User: What is the target, and where does the binder sit on it?

Expert: It is an ArnR1-like winged helix-turn-helix domain-containing protein from Candidatus Nitrosocosmicus oleophilus, possibly just one domain of it. The site is mostly helical and mixes hydrophobic side chains with charged ones, largely acidic.

User: Here is the target sequence: MRQNVVNTIMNHECTNNNNNNPDPVYLKVVIIEPILLTCIDGSSFSEIDRCLQRVVLTSELVLREYIYYLLNSSFISYNGIEKKYFIEPAGLELLEIIYVQVERKIVEYSDLTLKIE

And here is the starting 93-residue minibinder: MLEGLTPEERRLLEELERALEEVERNPTAENISHAGQIWKRLVEAMRKNGSPPEYIKEVSKEFLRTLRRLPEVFYGLKVPYIRLLVEVLREAQ

Modelled complex:
């Protein structure tokens, strides 16, 4: 699953049909990156939402969907005692890959998406 | 927790704290890059001296908070610093 992260991050303009995956989910990197960054030191939902609002306007519903997929993909985890989300090793790897793509300037940062299968 | 810092590391940490205060007052590319260079020197010194990644994470907390607050126009400035931090944290795993 994680071995396809590089091939999964794609330019939204280059996204094609994928008949091997019923109903693929595409997540915007401009939303993922702030969530992952905020979770390095651990963050509550409210803290993530507040940090995200400074970068991009998203609804709480959209944020909950992003967190759901990041949890299910093991990019972040939830600590119920602290009531905080923490970045996982896979999330650190994803964050590094995102910045490599941005640094290469192959595509616009705002056009990057992560495909969840 | 930070009592194991060398005199040079402690001096860099104090300089970093002052540089971050200046970024808070006046967030310019120059001020951000200045703080980032001091932070990078601190982290490199700590890695060279074998400091545990948790110590490096601890001295990096305020810098990370500053990076999280940067306006979008400064996104490119944070990339080399976040990549270094991620590298350090992944080595602990």
């Amino acid at each position: 699953m994680r071995q396809n992260v590089v091939n999964t991050i794609m330019n939204h303009e280059c996204t094609n049909n994928n008949n091997n995956n019923p109903d693929p989910v595409y997540l915007k990197v401009v939303i993922i990156e702030p969530i992952l960054l905020t979770c390095i030191d651990g963050s509550s939902f409210s803290e993530i939402d507040r940090c995200l609002q400074r970068v991009v306007l998203t609804s709480e519903l959209v944020l909950r969907e992003y967190i759901y997929y990041l949890l299910n993909s093991s990019f972040i985890s939830y600590n119920g005692i602290e009531k905080k989300y923490f970045i996982e090793p896979a999330g650190l790897e994803l964050l590094e890959i995102i910045y490599v793509q941005v640094e290469r300037k192959i595509v616009e940062y705002s056009d990057l998406t992560l495909k969840i299968e | 927790m930070l009592e194991g810092l060398t005199p040079e590391e402690r001096r860099l940490l104090e300089e970093l704290e002052r540089a971050l205060e200046e970024v808070e007052r006046n967030p310019t590319a120059e001020n951000i890059s200045h703080a980032g260079q001091i932070w990078k020197r601190l982290v490199e010194a700590m890695r060279k001296n074998g400091s545990p990644p948790e110590y490096i994470k601890e001295v990096s907390k305020e810098f990370l908070r500053t990076l999280r607050r940067l306006p979008e126009v400064f996104y490119g400035l944070k990339v080399p610093y976040i990549r270094l931090l991620v590298e350090v944290l992944r080595e602990a795993q």

How do they meet?

Expert: Binder helix 3 lies by target L37, T38, I40 and R54, while helix 4 runs along target L92, L95, Y99 and Y109, near several glutamates. All structures and binding effects here come from computation, not experiment. Each mutant is compared with the parent sequence, the best design up to that point.

User: What does Y75Q/K78R do in helix 4?

Expert: Predicted binding is much weaker. In the parent, binder Y75 rests against target Y109, and K78 forms a salt bridge with target E33 and touches Y99. The mutant has no reliable pose. Arginine keeps the charge, so losing the aromatic ring may be the problem, but the changes are not separated.

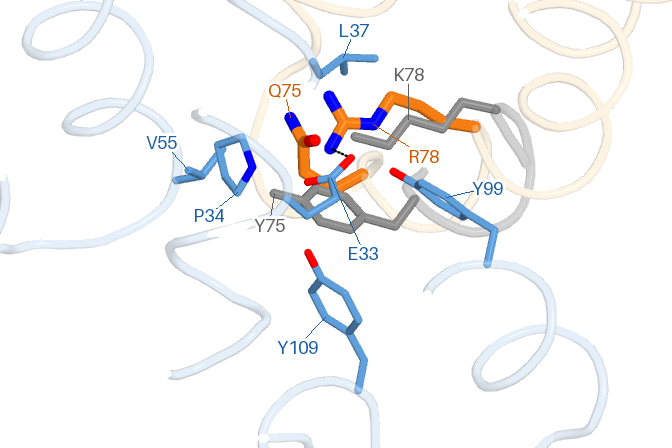
Y75Q/K78R near target E33, Y99 and Y109, with old side chains gray, new ones orange and target residues blue. Each close-up shows one of several predicted models, with close polar atoms joined by dashes; the text follows the consensus of the predictions, so the two can differ.

User: What about K78M/R83Y/R90A?

Expert: This is predicted to be strongly deleterious, and no convincing complex forms. Binder K78, R83 and R90 pair with target E33, E103 and E96, respectively. Uncharged replacements cannot make those salt bridges, a plausible collective cost on such an acidic surface.

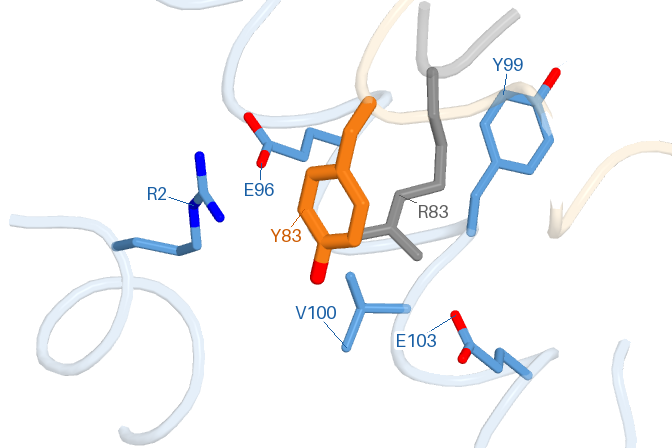
R83Y beside target Y99, V100 and E103.

User: And R69E/I82P?

Expert: It ranks far lower, with its placement uncertain. Binder R69 lies against target R54, so glutamate might seem a better charge match. But binder I82 nestles among target L37, L95 and Y99, and proline there probably sacrifices packing and distorts helix 4. The effect of R69E itself stays hidden.

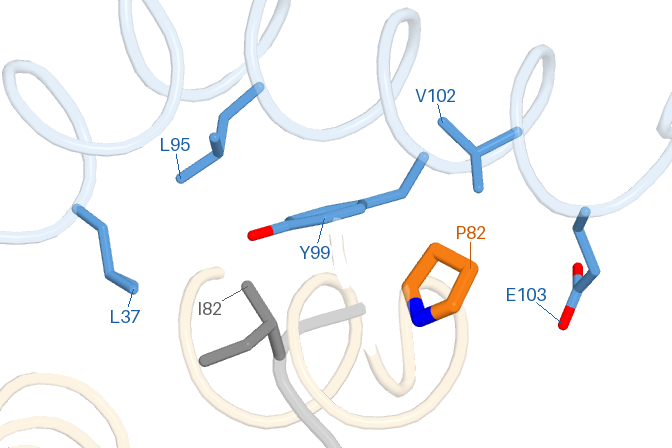
I82P overlaid on the parent's pose, near target L37, L95 and Y99.

User: How does K61N/R90E fare?

Expert: Predicted binding is far weaker, and the model finds no dependable pose. Binder K61 only grazes target D41, whereas R90 touches target L92 and E93 and pairs with E96. Putting a negative charge beside those glutamates is the likelier culprit.

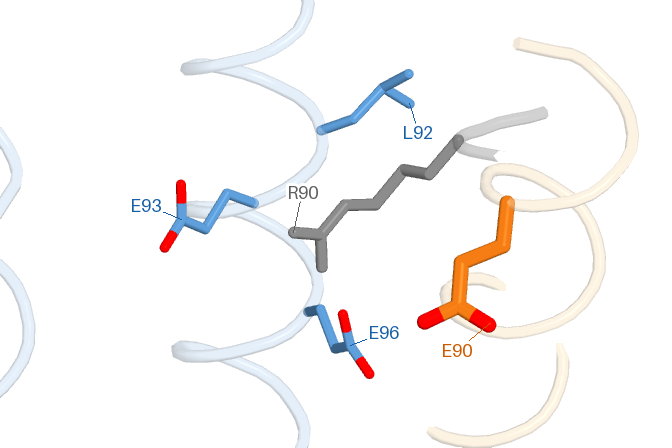
R90E overlaid on the parent's pose, near target L92, E93 and E96.

User: What happens with E72Q/R90K?

Expert: Predicted binding is stronger, and this becomes the parent sequence. Binder E72 has no persistent contact, but Q72 reaches target Y109. Lysine at 90 keeps the contact with target L92 and the salt bridge to E96, while letting go of E93. Binder K61 also settles against target D41. Shedding a negative charge near an acidic target may help, though neither change is tested alone.

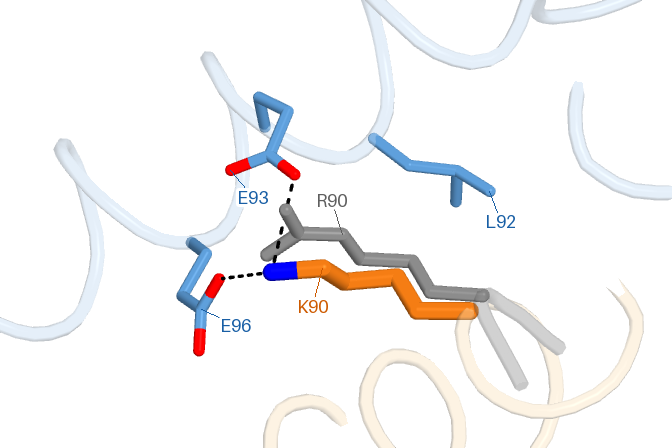
R90K beside target L92, E93 and E96.

User: What does Q72K/K78E/L89I do to that parent?

Expert: It ranks much lower. At binder position 78, the salt bridge to target E33 gives way to a pairing of like charges, which probably hurts. K72 moves from target Y109 to R54 and V55, and I89 adds target I40 to its L92 contact. Binder K61 and R65 gain salt bridges with target D41, but R68 loses its own, and Y75 leaves target Y99 and V102.

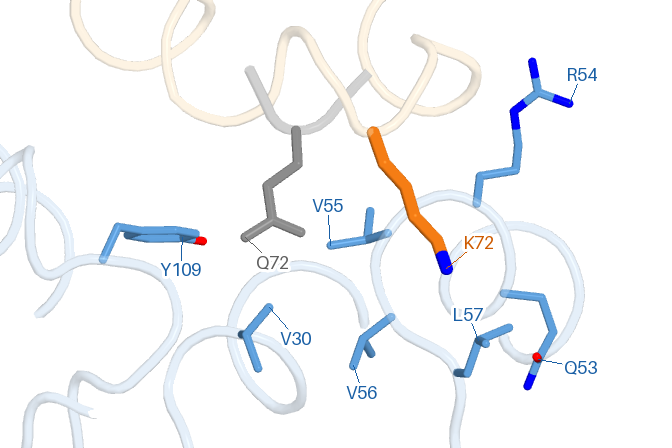
Q72K near target R54, V55 and Y109.

User: And I82P/V86P?

Expert: The pair is predicted to be highly deleterious, leaving no trustworthy pose. In the parent, binder I82 touches target L37 and Y99, and V86 touches L92. Proline lacks a backbone hydrogen-bond donor, so placing it on successive turns likely breaks the helix that presents these side chains.

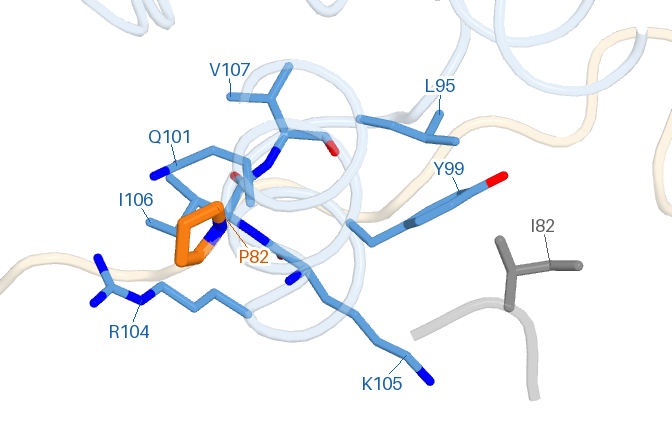
I82P overlaid on the parent's pose, near target L95 and Y99.

User: How about R69A/V79Y?

Expert: Predicted binding is much weaker, without a settled pose. Binder R69, in helix 3, lies against target R54 and makes a backbone hydrogen bond with it, while V79 fits against target Y99 and E103. Alanine may be too short and tyrosine too bulky, but this mutant cannot tell us which matters.

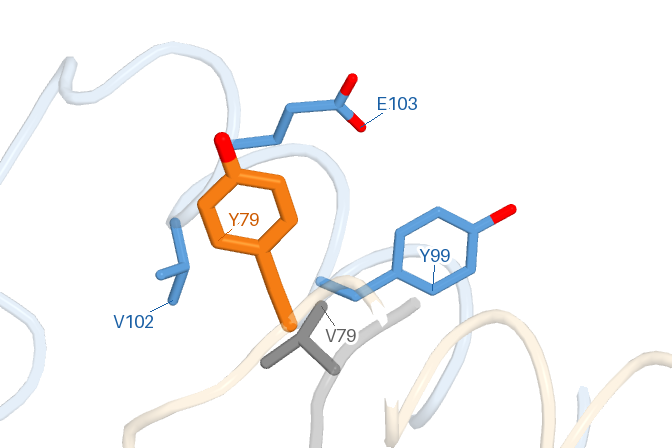
V79Y near target Y99, V102 and E103.

User: What does R69A do alone?

Expert: It ranks far lower, and again the binder cannot be placed with confidence. Removing this arginine is therefore enough to upset this parent. Its packing and hydrogen bonding with target R54 apparently outweigh their shared positive charge, although it could also support the binder's own fold.

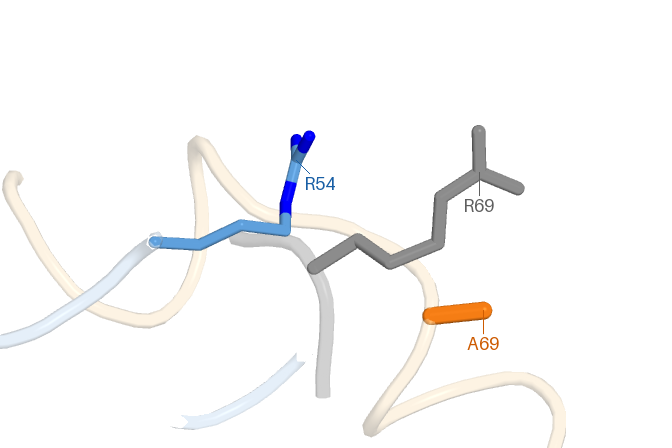
R69A overlaid on the parent's pose, beside target R54.

User: What about K61R/Y75R/K90M?

Expert: This is predicted to be very deleterious, with no clear binding arrangement. In the parent, binder K61 touches target D41, Y75 sits among target E33, Y99, V102 and Y109, and K90 pairs with target E96. K61R is conservative, so the missing ring and the missing charge at 90 are the more natural suspects.

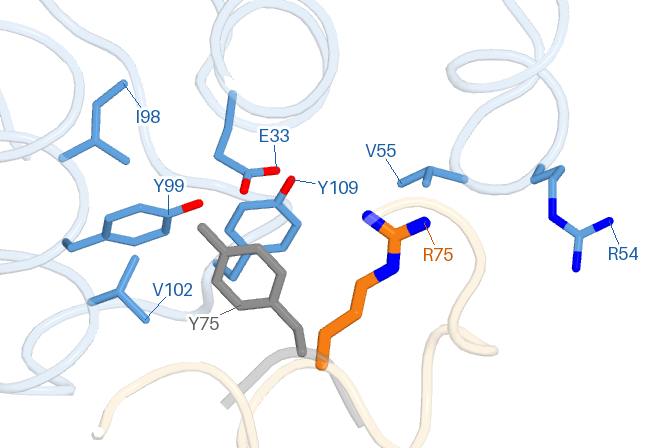
Y75R overlaid on the parent's pose, near target E33, Y99, V102 and Y109.

User: And Y75R/V79L/K90E?

Expert: Predicted binding is weaker. The pose shifts, and neither R75 nor E90 holds a steady contact, so the tyrosine's packing and the salt bridge to target E96 both disappear. Binder L79 keeps target Y99 and E103 and adds V100, while R68 slides from target L37 and T38 to I40. The new contacts seem not to repay the losses.

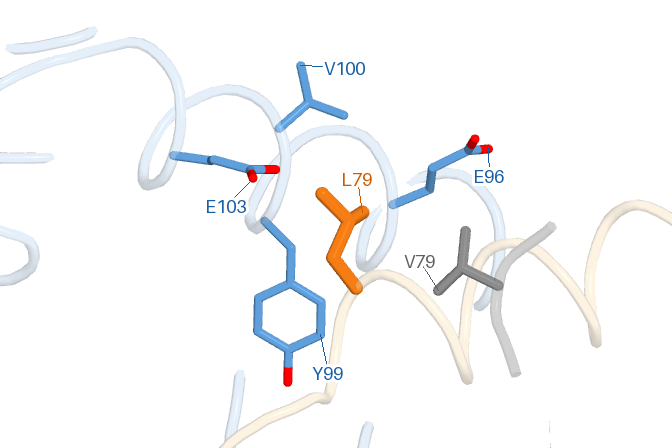
V79L near target Y99, V100 and E103, with the old binder overlaid on the new pose.

User: What does V86I do?

Expert: It is predicted to be beneficial and is carried into the parent sequence. Binder V86 touches only target L92, whereas isoleucine also reaches L95, E96 and Y99. Binder Y75 loses its contact with target Y99, but the credit belongs to this single change. The extra carbon appears to fill a largely hydrophobic patch more completely.

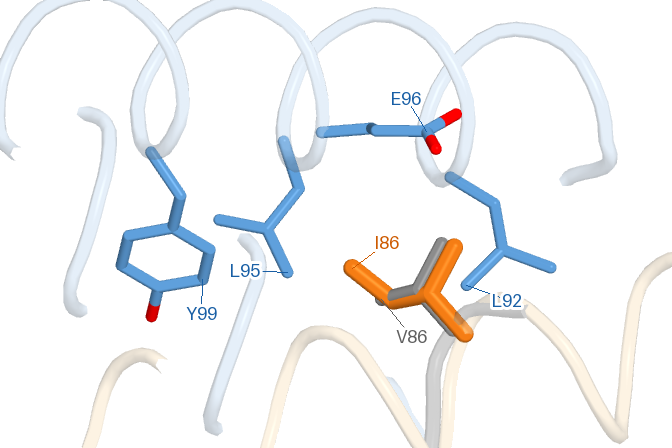
V86I among target L92, L95, E96 and Y99.

User: How does L70V/K78R/V79D compare?

Expert: It ranks far lower. Binder position 70, in a loop, has no lasting target contact before or after. R78 keeps the salt bridge to target E33 and trades L37 for V102. D79 still touches target Y99 but brings a negative charge close to E103. Binder R68 and R69 also lose packing against target L37 and R54. Either repulsion or an altered loop could contribute.

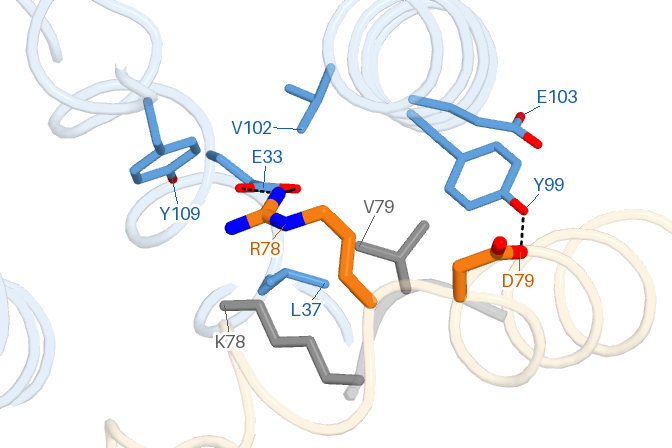
K78R/V79D near target E33, Y99, V102 and E103.

User: What about V79D/I86V?

Expert: Predicted binding is much weaker, and the pose moves. Binder D79 makes no steady contact where valine touched target Y99 and E103. V86 retains only target L95, and binder R68 loses target L37 and its salt bridge with D41. Undoing the favorable isoleucine probably accounts for part of the drop.

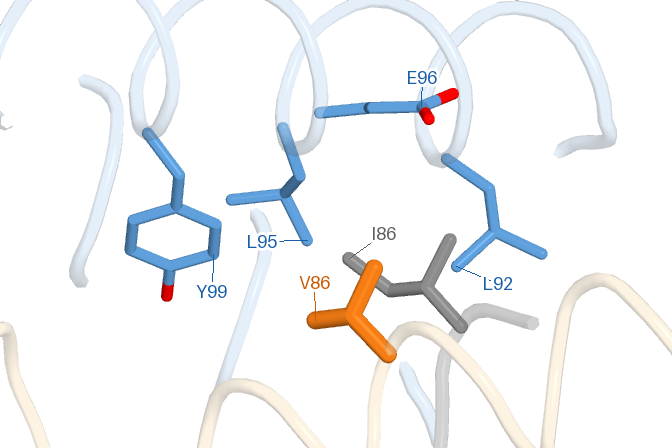
I86V near target L92, L95, E96 and Y99.

User: And I86E/K90R?

Expert: It is predicted to be strongly deleterious and yields no credible pose. Arginine at binder position 90 can pair with target E96, as it does in the starting design. Suspicion therefore falls on E86, which would put a carboxylate against target leucines and beside that same glutamate.

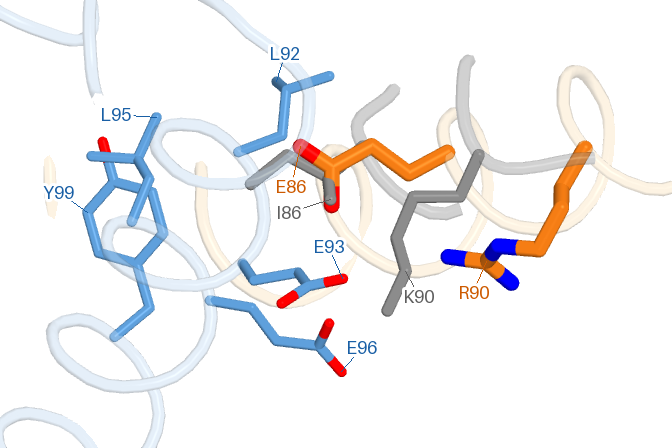
I86E/K90R near target L92, E93, L95 and E96.

User: What happens with V73E/K78R/V79D?

Expert: It ranks higher and becomes the parent sequence. Binder R78 keeps the salt bridge to target E33 and swaps L37 packing for a hydrogen bond to Y109. D79 stays on target Y99, leaves E103 and also hydrogen-bonds to Y109. In helix 3, L64 meets target I40 and R65 pairs with D41, replacing the contacts of binder K57 and K61.

The same K78R/V79D pair ranks far lower alongside L70V, so its effect depends on context. Neither binder position 70 nor 73 steadily touches the target, and the contacts do not explain why the pair sits differently here.

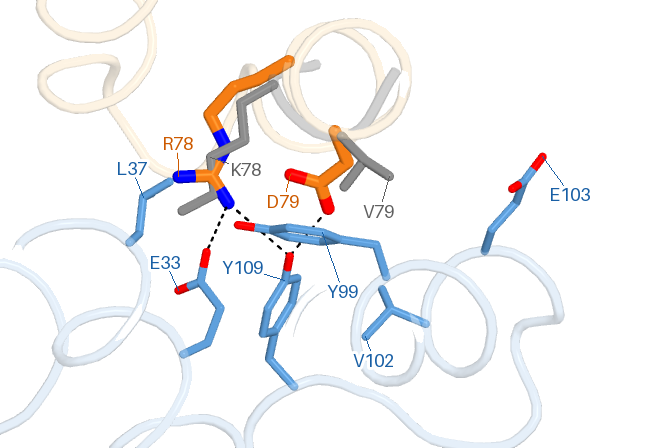
K78R/V79D near target E33, Y99 and Y109.

User: Which design is best overall?

Expert: This one, carrying E72Q/V73E/K78R/V79D/V86I/R90K. It ranks far higher than the start and has a confident predicted interface.

Its sequence is: MLEGLTPEERRLLEELERALEEVERNPTAENISHAGQIWKRLVEAMRKNGSPPEYIKEVSKEFLRTLRRLPQEFYGLRDPYIRLLIEVLKEAQ

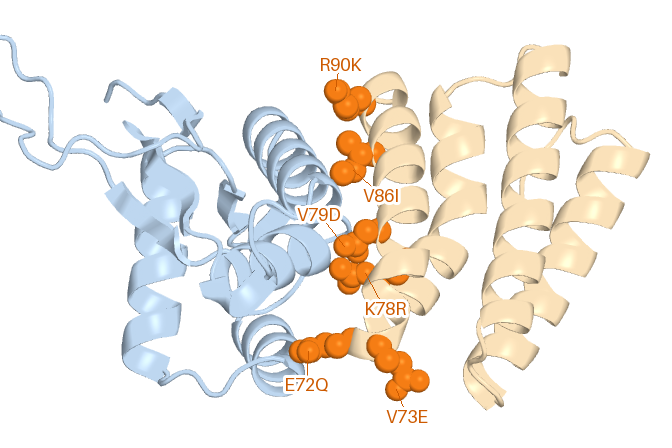
The final complex, with the target pale blue, the binder pale orange and side chains that differ from the start as orange spheres.

User: So what does this target want from a binder?

Expert: The predictions favor an intact helix 4 with hydrophobic side chains at its center: I82 against target L37 and Y99, I86 against target L92, L95 and Y99, and L89 against target I40 and L92. Isoleucine over valine at 86 is the one gain traced to a single change.

Around that core, they favor positive charges at binder 78, 83 and 90, facing target E33, E103 and E93/E96, with R65 and R68 facing target D41. Binder Y75 packs against target Y109, and neutral, polar Q72 ends up hydrogen-bonded to the backbone of target V55. Binder 79 can be valine or, in a suitable context, an aspartate that reaches target Y109. R69 is worth keeping, since alanine is costly in an earlier parent, although the arginine is not among the final contacts.

The predictions argue against prolines within helix 4, acidic residues at binder 78, 86 or 90, and giving up the ring at 75. Those warnings come from combined changes, so each is an inference.